# Mutating a minibinder against a DUF3785 protein

The target was a DUF3785 domain-containing protein from Eubacteriales.

Target sequence: MVTLENERLEGFFNDENNPIKDINEETIINMIKDRNVDFEKAYYSLTCESCGGEKVENERAYKFLEYHFYIYTKDGKYVTNSLAVEEEGKSFNRLQREGLVDNSYIVSIIVCAGCGAFNIEIEEFEI

Starting binder sequence: SRLAEEFLELLEAEGVTPEEARRRLEEVNDQQQQLEEAMAFVYRVQRYNPGSEEIQRLAREAMEEAREQYRTLAAYDDGLAAVASQ

Computed backbone of the complex, before any changes:
């Protein structure tokens, strides 16, 4: 089970070219902490900046856990996310057809398996 | 869109009722969510393999195909929504 604690946040990246206007790291953490989402195992050649990482035996890779979801916006401001609307049966297309959203972003949460340090990356993404 | 209008015409010719359209909208929602998840997966593969031209090419092709499928499904959903609102 992964627990996102604010003090373990290393980096927060809100798309440099078209950042979401009303979102920050606390907003993202709150979307996740009230849900028991299943982080998936990930293996990257990058090391953890905080602890050096937990290496995969006989590999040039380090152990991470990751989770990805979408944020949907209107006029650059947060409206909803894919976790919230999954239960309501509303796709991005339906939200867009209703005039509720006009853009989509992928949010990536990447957690070091060794120490729990994590990064949040938000990037504009055309669905 | 033109494609959505074509789907509407086909649904009307088939005699799809508003109740049947609402039932189909639930199935389409599951399919749209699956395509959205597939796009996120392809994005991850592309982002985390920047040094492989082969993976970059395959990811671009898979993404284009997923977007085309999503666009077609979205047009069908639009057609169903129009019938359901009658």
């Amino acid at each position: 089970m992964v627990t996102l604690e604010n003090e373990r946040l290393e980096g927060f990246f809100n798309d440099e070219n078209n950042p979401i206007k009303d979102i920050n790291e606390e907003t993202i953490i709150n979307m996740i902490k009230d849900r028991n989402v299943d982080f998936e195992k990930a293996y990257y050649s990058l090391t953890c900046e905080s602890c050096g990482g937990e290496k995969v035996e006989n590999e040039r890779a380090y152990k991470f856990l990751e989770y990805h979801f979408y944020i949907y916006t209107k006029d650059g401001k947060y409206v909803t996310n894919s976790l919230a609307v999954e239960e309501e049966g509303k796709s991005f297309n339906r939200l867009q057809r209703e005039g509720l959203v006009d853009n989509s972003y992928i949010v990536s949460i990447i957690v070091c398996a060794g120490c729990g340090a994590f990064n949040i990356e938000i990037e504009e993404f055309e669905i | 869109s033109r494609l959505a209008e074509e789907f509407l015409e086909l649904l009307e010719a088939e005699g799809v009722t508003p109740e049947e359209a609402r039932r189909r909208l639930e199935e389409v929602n599951d399919q749209q969510q699956q395509l959205e998840e597939a796009m996120a997966f392809v994005y991850r593969v592309q982002r985390y393999n920047p040094g492989s031209e082969e993976i970059q090419r395959l990811a671009r092709e898979a993404m284009e195909e997923a977007r085309e499928q999503y666009r077609t499904l979205a047009a069908y959903d639009d057609g169903l929504a129009a019938v359901a609102s009658q």

All structures were predicted, and each outcome came from comparing predictions rather than from measurement.

## Q32T

With Q32T, predicted binding stayed about the same as in the starting design. Q32, on binder helix 2, had hydrogen-bonded to the target's S91. The shorter threonine still touched S91 but lost the bond, while binder D78 gained one to target N93. The starting sequence remained the working design.

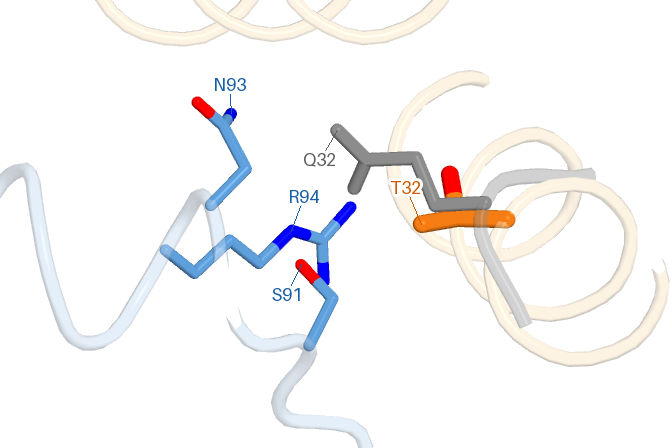
Q32T beside target S91, N93 and R94, with the old side chain gray, the new one orange and target residues blue. Here and below, any dashes link polar atoms that lie close in one sampled model; the text goes by what most predictions agree on, which may be fewer bonds.

## Q33L and R44G

By the model's reckoning, the Q33L/R44G mutant was a stronger binder than the working design. On helix 2, Q33 had only grazed the target, whereas leucine settled against target G89 and S91. Glycine gave up R44's salt bridges to target E40 and E66. Better packing on the target loop may have outweighed that loss, though neither mutation was tested alone. Both were carried forward.

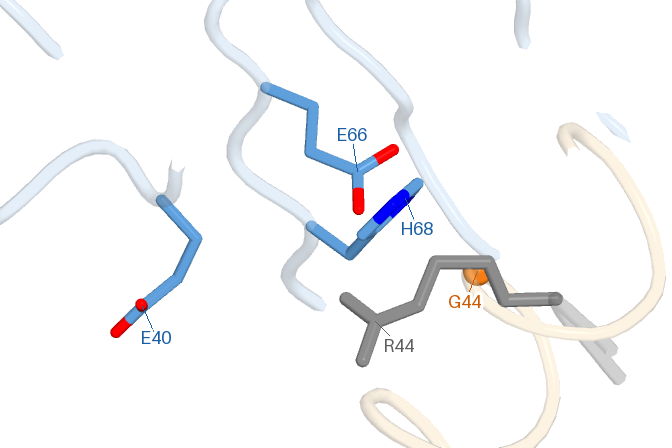
R44G near target E40, E66 and H68.

## R67P and Y70F

Against the target, R67P with Y70F made for a far worse predicted binder. From helix 3, R67 and Y70 had hydrogen-bonded to the backbone of target E126 and N93, respectively. The mutant could not be placed reliably, so its contacts were unknown. Proline tends to disrupt helices and phenylalanine lacks tyrosine's hydroxyl, and either could have contributed. Neither was kept.

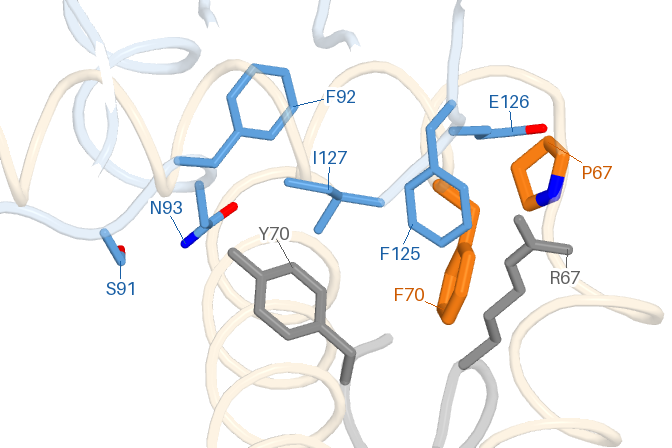
R67P and Y70F laid onto the working design's pose, near target N93, E126 and I127.

## N29Q and Q32Y

The N29Q/Q32Y mutant was predicted to engage the target less strongly than the working design did. Binder N29 and Q32 had both hydrogen-bonded to target S91. Their larger replacements bonded instead to target K90, R94 and N93, and binder L33 lost its packing against G89 and S91. The added bulk may have spoiled the fit along this loop. The pair was dropped.

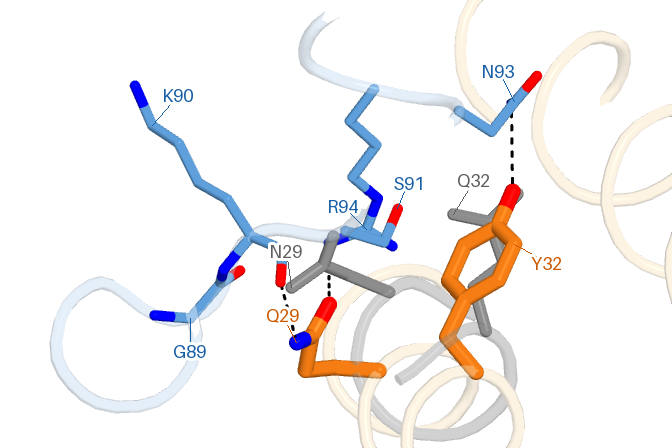
N29Q and Q32Y beside target K90, S91, N93 and R94.

## Y48Q

For Y48Q, modelled binding improved on the working design. This helix 2 tyrosine had lain across the target's strands, hydrogen-bonding to E121. Glutamine rested on target A42 and Y44 and bonded to target E66 and the backbone of target Y43. An amide can both donate and accept hydrogen bonds, which probably suited this spot better than a ring did. Y48Q joined the working design.

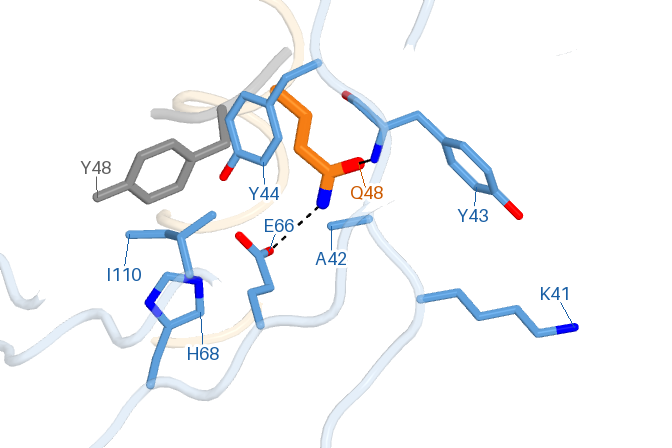
Y48Q among target A42, Y43, Y44 and E66.

## N29D and D78A

The model rated the N29D/D78A mutant a stronger binder than the working design. Aspartate, nearly the same shape as asparagine, preserved the hydrogen bonds to target S91 and added a salt bridge to target R94. On helix 3, alanine surrendered D78's salt bridge to target R97. The new charge pair plausibly helped, but the separate effects were unknown. Both mutations were adopted.

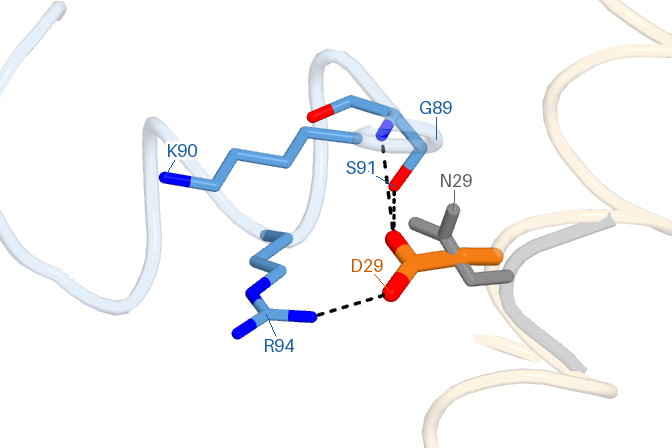
N29D beside target G89, S91 and R94.

## E36K and D77Y

E36K with D77Y made for a worse binder in the prediction. E36, on helix 2, had hydrogen-bonded to target Y72 and the backbone of target F92. Lysine, whose charged amine cannot accept hydrogen bonds, bonded to target S104 instead. On helix 3, tyrosine replaced D77's salt bridge to target R97 with packing against R94 and R97. Losing either acid could have hurt, and both were retained.

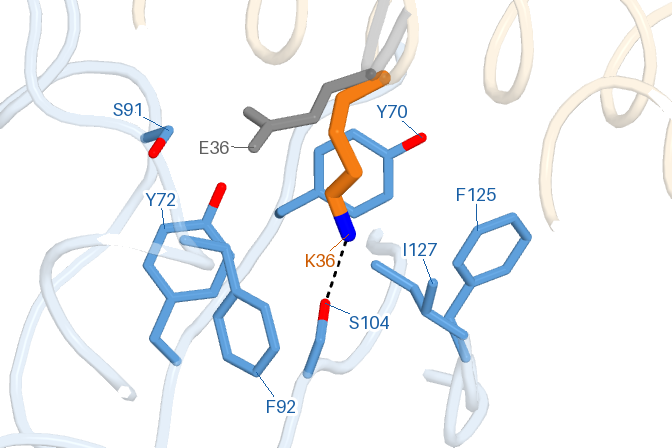
E36K among target Y70, Y72, F92 and S104.

## G44Q and Y70F

In the model, the G44Q/Y70F mutant engaged the target less strongly than the working design did. Glutamine added contact with target E66 and H68. Phenylalanine preserved the packing of binder Y70 against target N93 and I127, but lost its hydrogen bond to the N93 backbone. The missing hydroxyl was a plausible cause, although G44Q may have shared the cost. The working design stood.

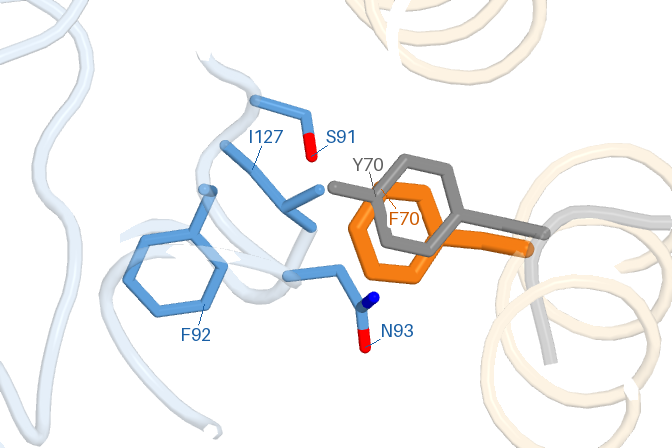
Binder Y70F beside target N93 and I127.

## M39L and Q48F

With M39L and Q48F, predicted binding deteriorated sharply. Leucine, on helix 2, touched target F125 and I127 as methionine had. Phenylalanine lay on the target's strands much as the earlier tyrosine had, without Q48's hydrogen bonds to target Y43 and E66. This fitted a preference for an amide at position 48, though leucine's branched shape may also have mattered. Both were discarded.

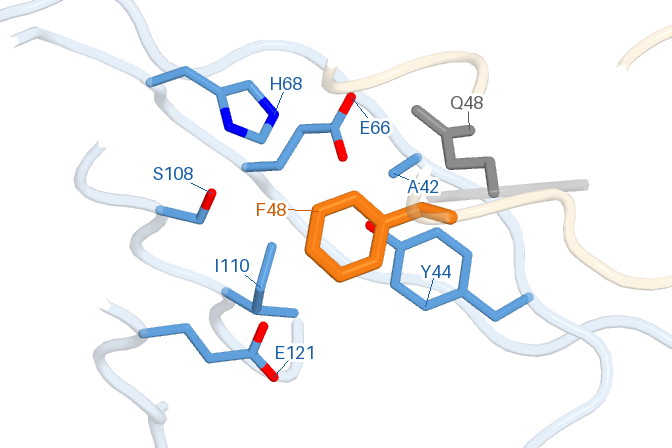
Q48F against target Y44, E66, H68 and I110.

## D29E and E36D

By the model's estimate, the D29E/E36D mutant was a weaker binder than the working design. The longer E29 kept the salt bridge to target R94 but lost the hydrogen bonds to target S91. The shorter D36 no longer bonded to target Y72 or F92. Since both charges were conserved, side-chain reach seemed to matter at one or both sites. Neither mutation was kept.

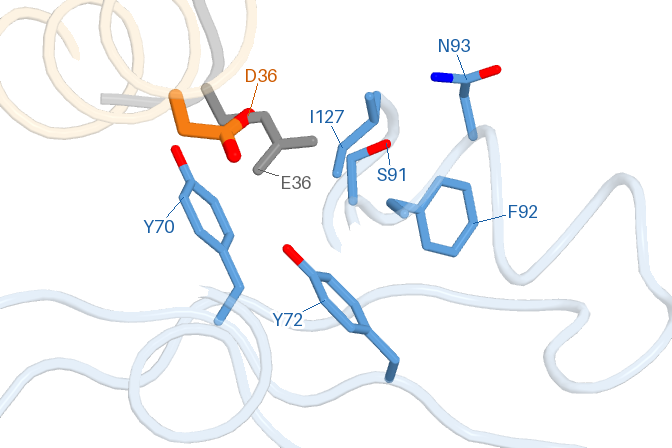
E36D near target Y70, Y72 and F92.

## G44Y

Against the target, G44Y left the binder's predicted strength essentially unchanged. Where glycine had made little contact, tyrosine lay against target E40, E66 and H68 and hydrogen-bonded to the K41 backbone. Nearby, however, binder R47 shifted its packing from target Y44, S108 and I110 to H68. Gains and losses may have cancelled, and glycine stayed.

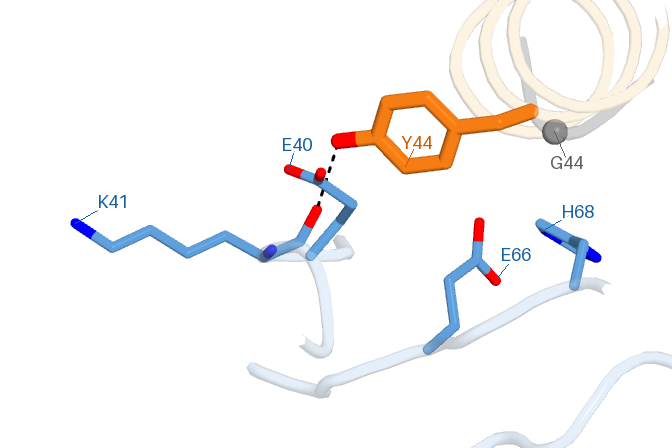
Binder G44Y beside target E40, K41, E66 and H68.

## M39F and R67H

The M39F/R67H mutant was computed to engage the target about as strongly as the working design did. Phenylalanine covered the same hydrophobic target residues as methionine, F125 and I127, and histidine maintained arginine's hydrogen bond to the target E126 backbone. Each apparently did its predecessor's main job. The working design was left as it was.

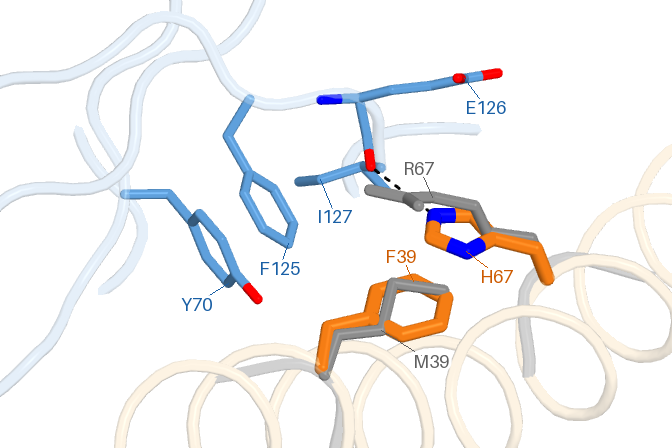
M39F and R67H around target F125, E126 and I127.

## Y43R and Y70M

For Y43R with Y70M, modelled binding fell below that of the working design. Binder Y43, on helix 2, had hydrogen-bonded to target E123; arginine formed a salt bridge there but lost the packing against target H68. Methionine still touched target I127 but let go of N93. The new charge pair evidently did not offset what the tyrosines had supplied, and both mutations were dropped.

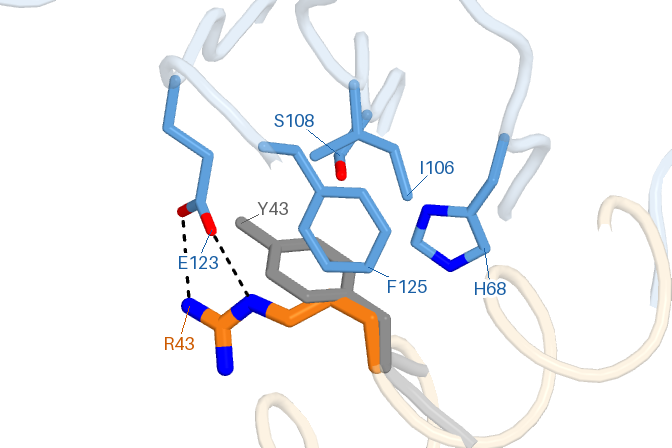
Binder Y43R among target H68, I106, E123 and F125.

## A40G

The model judged the A40G mutant about as good a binder as the working design. Removing the methyl group from this helix 2 residue ended its packing against target Y70, but the hydrogen bond from the binder's backbone to that tyrosine survived. The methyl therefore seemed to contribute little. Alanine remained in place.

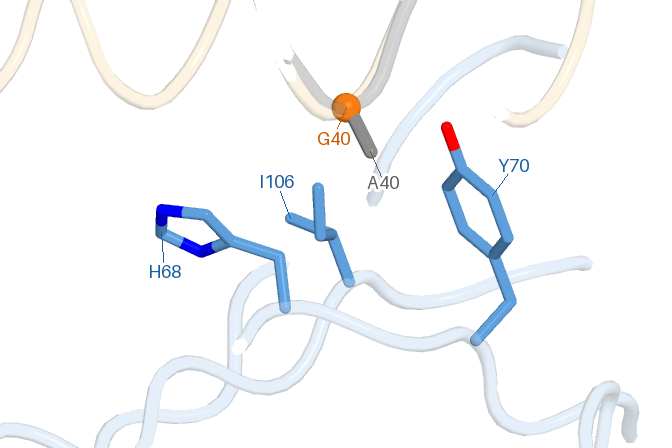
A40G near target H68, Y70 and I106.

## L25N

L25N made for a worse predicted binder. The helix 2 leucine had only brushed target R97, whereas asparagine leaned on target R94. Elsewhere, binder D77 gained a salt bridge to R94, while binder D29 and A81 lost some packing. These contacts did not clearly explain the decline; asparagine's poorer fit to helices may have played a part. Leucine was retained.

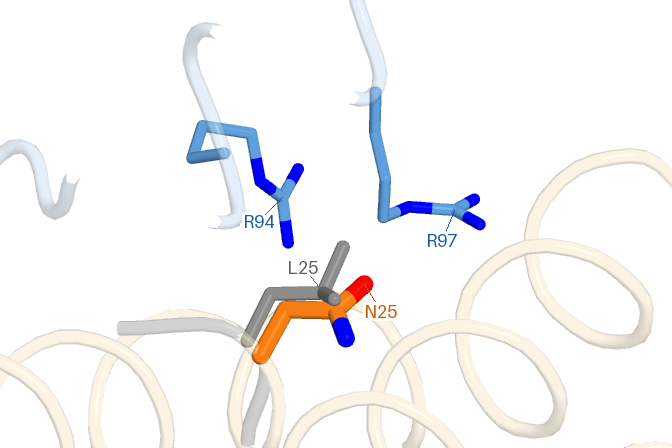
L25N beside target R94 and R97.

## Y70N and D77N

The Y70N/D77N mutant was expected to hold the target less strongly than the working design did. At binder position 70, the short asparagine lost target N93 and scarcely reached I127. N77 hydrogen-bonded to N93 but, being neutral, could not keep the salt bridge to target R97. Both changes may have loosened helix 3's grip, and neither was adopted.

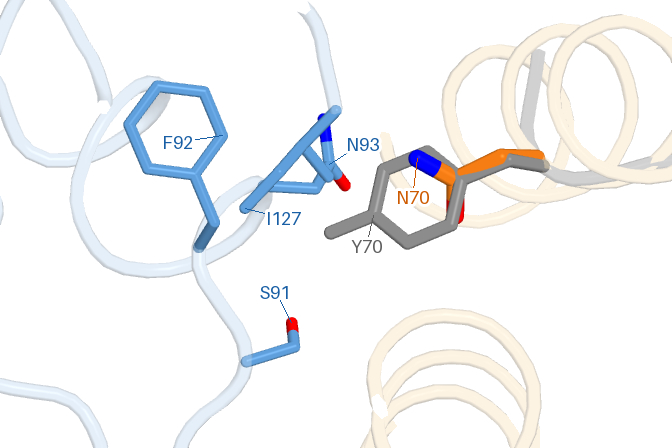
Binder Y70N near target N93 and I127.

## R67V and Y70Q

With R67V and Y70Q, predicted binding weakened. Valine made no lasting contact where arginine had bonded to the target E126 backbone. Glutamine touched target I127 but missed N93, suggesting that a polar group alone could not stand in for tyrosine's long, rigid side chain. The pair was set aside.

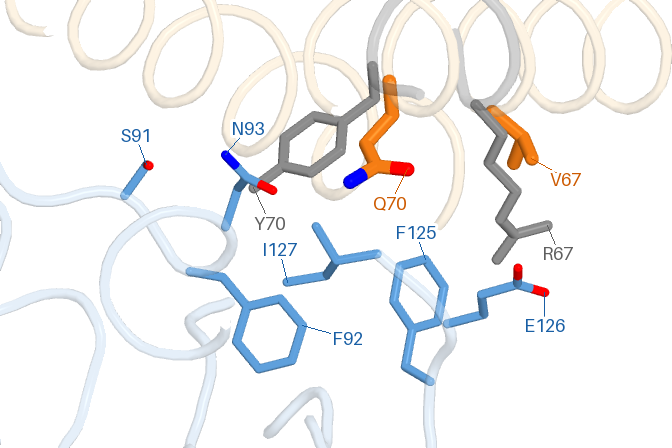
R67V and Y70Q near target N93, E126 and I127.

## D29N and Q32H

By the model's reckoning, the D29N/Q32H mutant roughly matched the working design. Asparagine kept the hydrogen bonds to target S91 but lost the salt bridge to target R94. Histidine touched target S91 and N93 without glutamine's hydrogen bonds. New salt bridges from binder D77 to R94 and from binder R67 to target E126 may have compensated. The working design did not change.

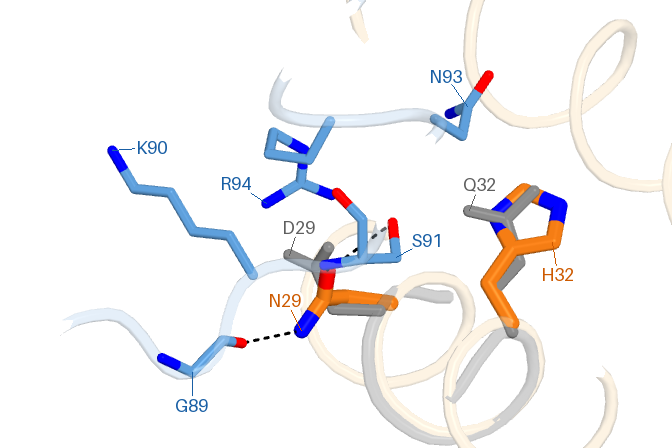
D29N and Q32H beside target S91, N93 and R94.

## The resulting design

The best design carried N29D, Q33L, R44G, Y48Q and D78A. It was predicted to bind far better than the start, with a confidently modelled interface.

Final sequence: SRLAEEFLELLEAEGVTPEEARRRLEEVDDQQLQLEEAMAFVYGVQRQNPGSEEIQRLAREAMEEAREQYRTLAAYDAGLAAVASQ

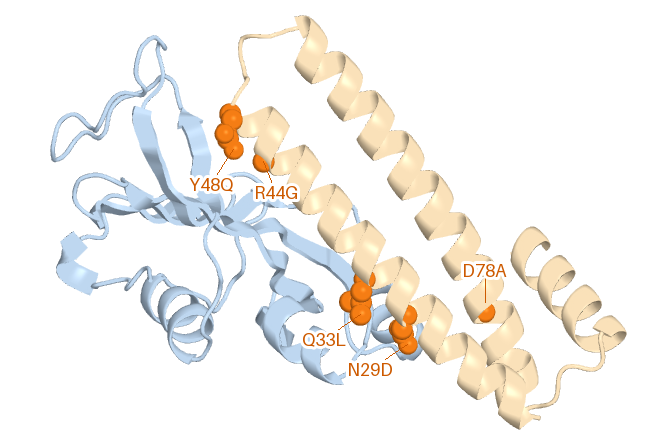
The final complex, with the target pale blue, the binder pale orange and side chains that differ from the start as orange spheres.

## What this target wants from a binder

Along the target's G89 to R94 stretch, the predictions favored a short hydrogen-bonding residue, aspartate or asparagine, at binder position 29, with leucine at 33 and glutamate at 36. Over the target's strands they favored glutamine at binder position 48, the only improvement traced to a single mutation, alongside binder Y43 and R47, which paired with target E123 and E121. Hydrophobic binder residues at 39 and 63 covered target F125.

On binder helix 3, the favored set was a hydrogen-bond donor at 67, tyrosine at 70 to reach target N93 and I127, and aspartate at 77 facing target R97. Every mutant lacking binder Y70 fared worse, though each also carried another mutation. Binder positions 32, 40 and 44 each tolerated a single substitution.

The predictions argued against asparagine at binder position 25 and aromatic rings at 48. With less certainty, because the mutations came in pairs, they also disfavored a longer side chain at 29, a shorter or positive one at 36, and proline at 67.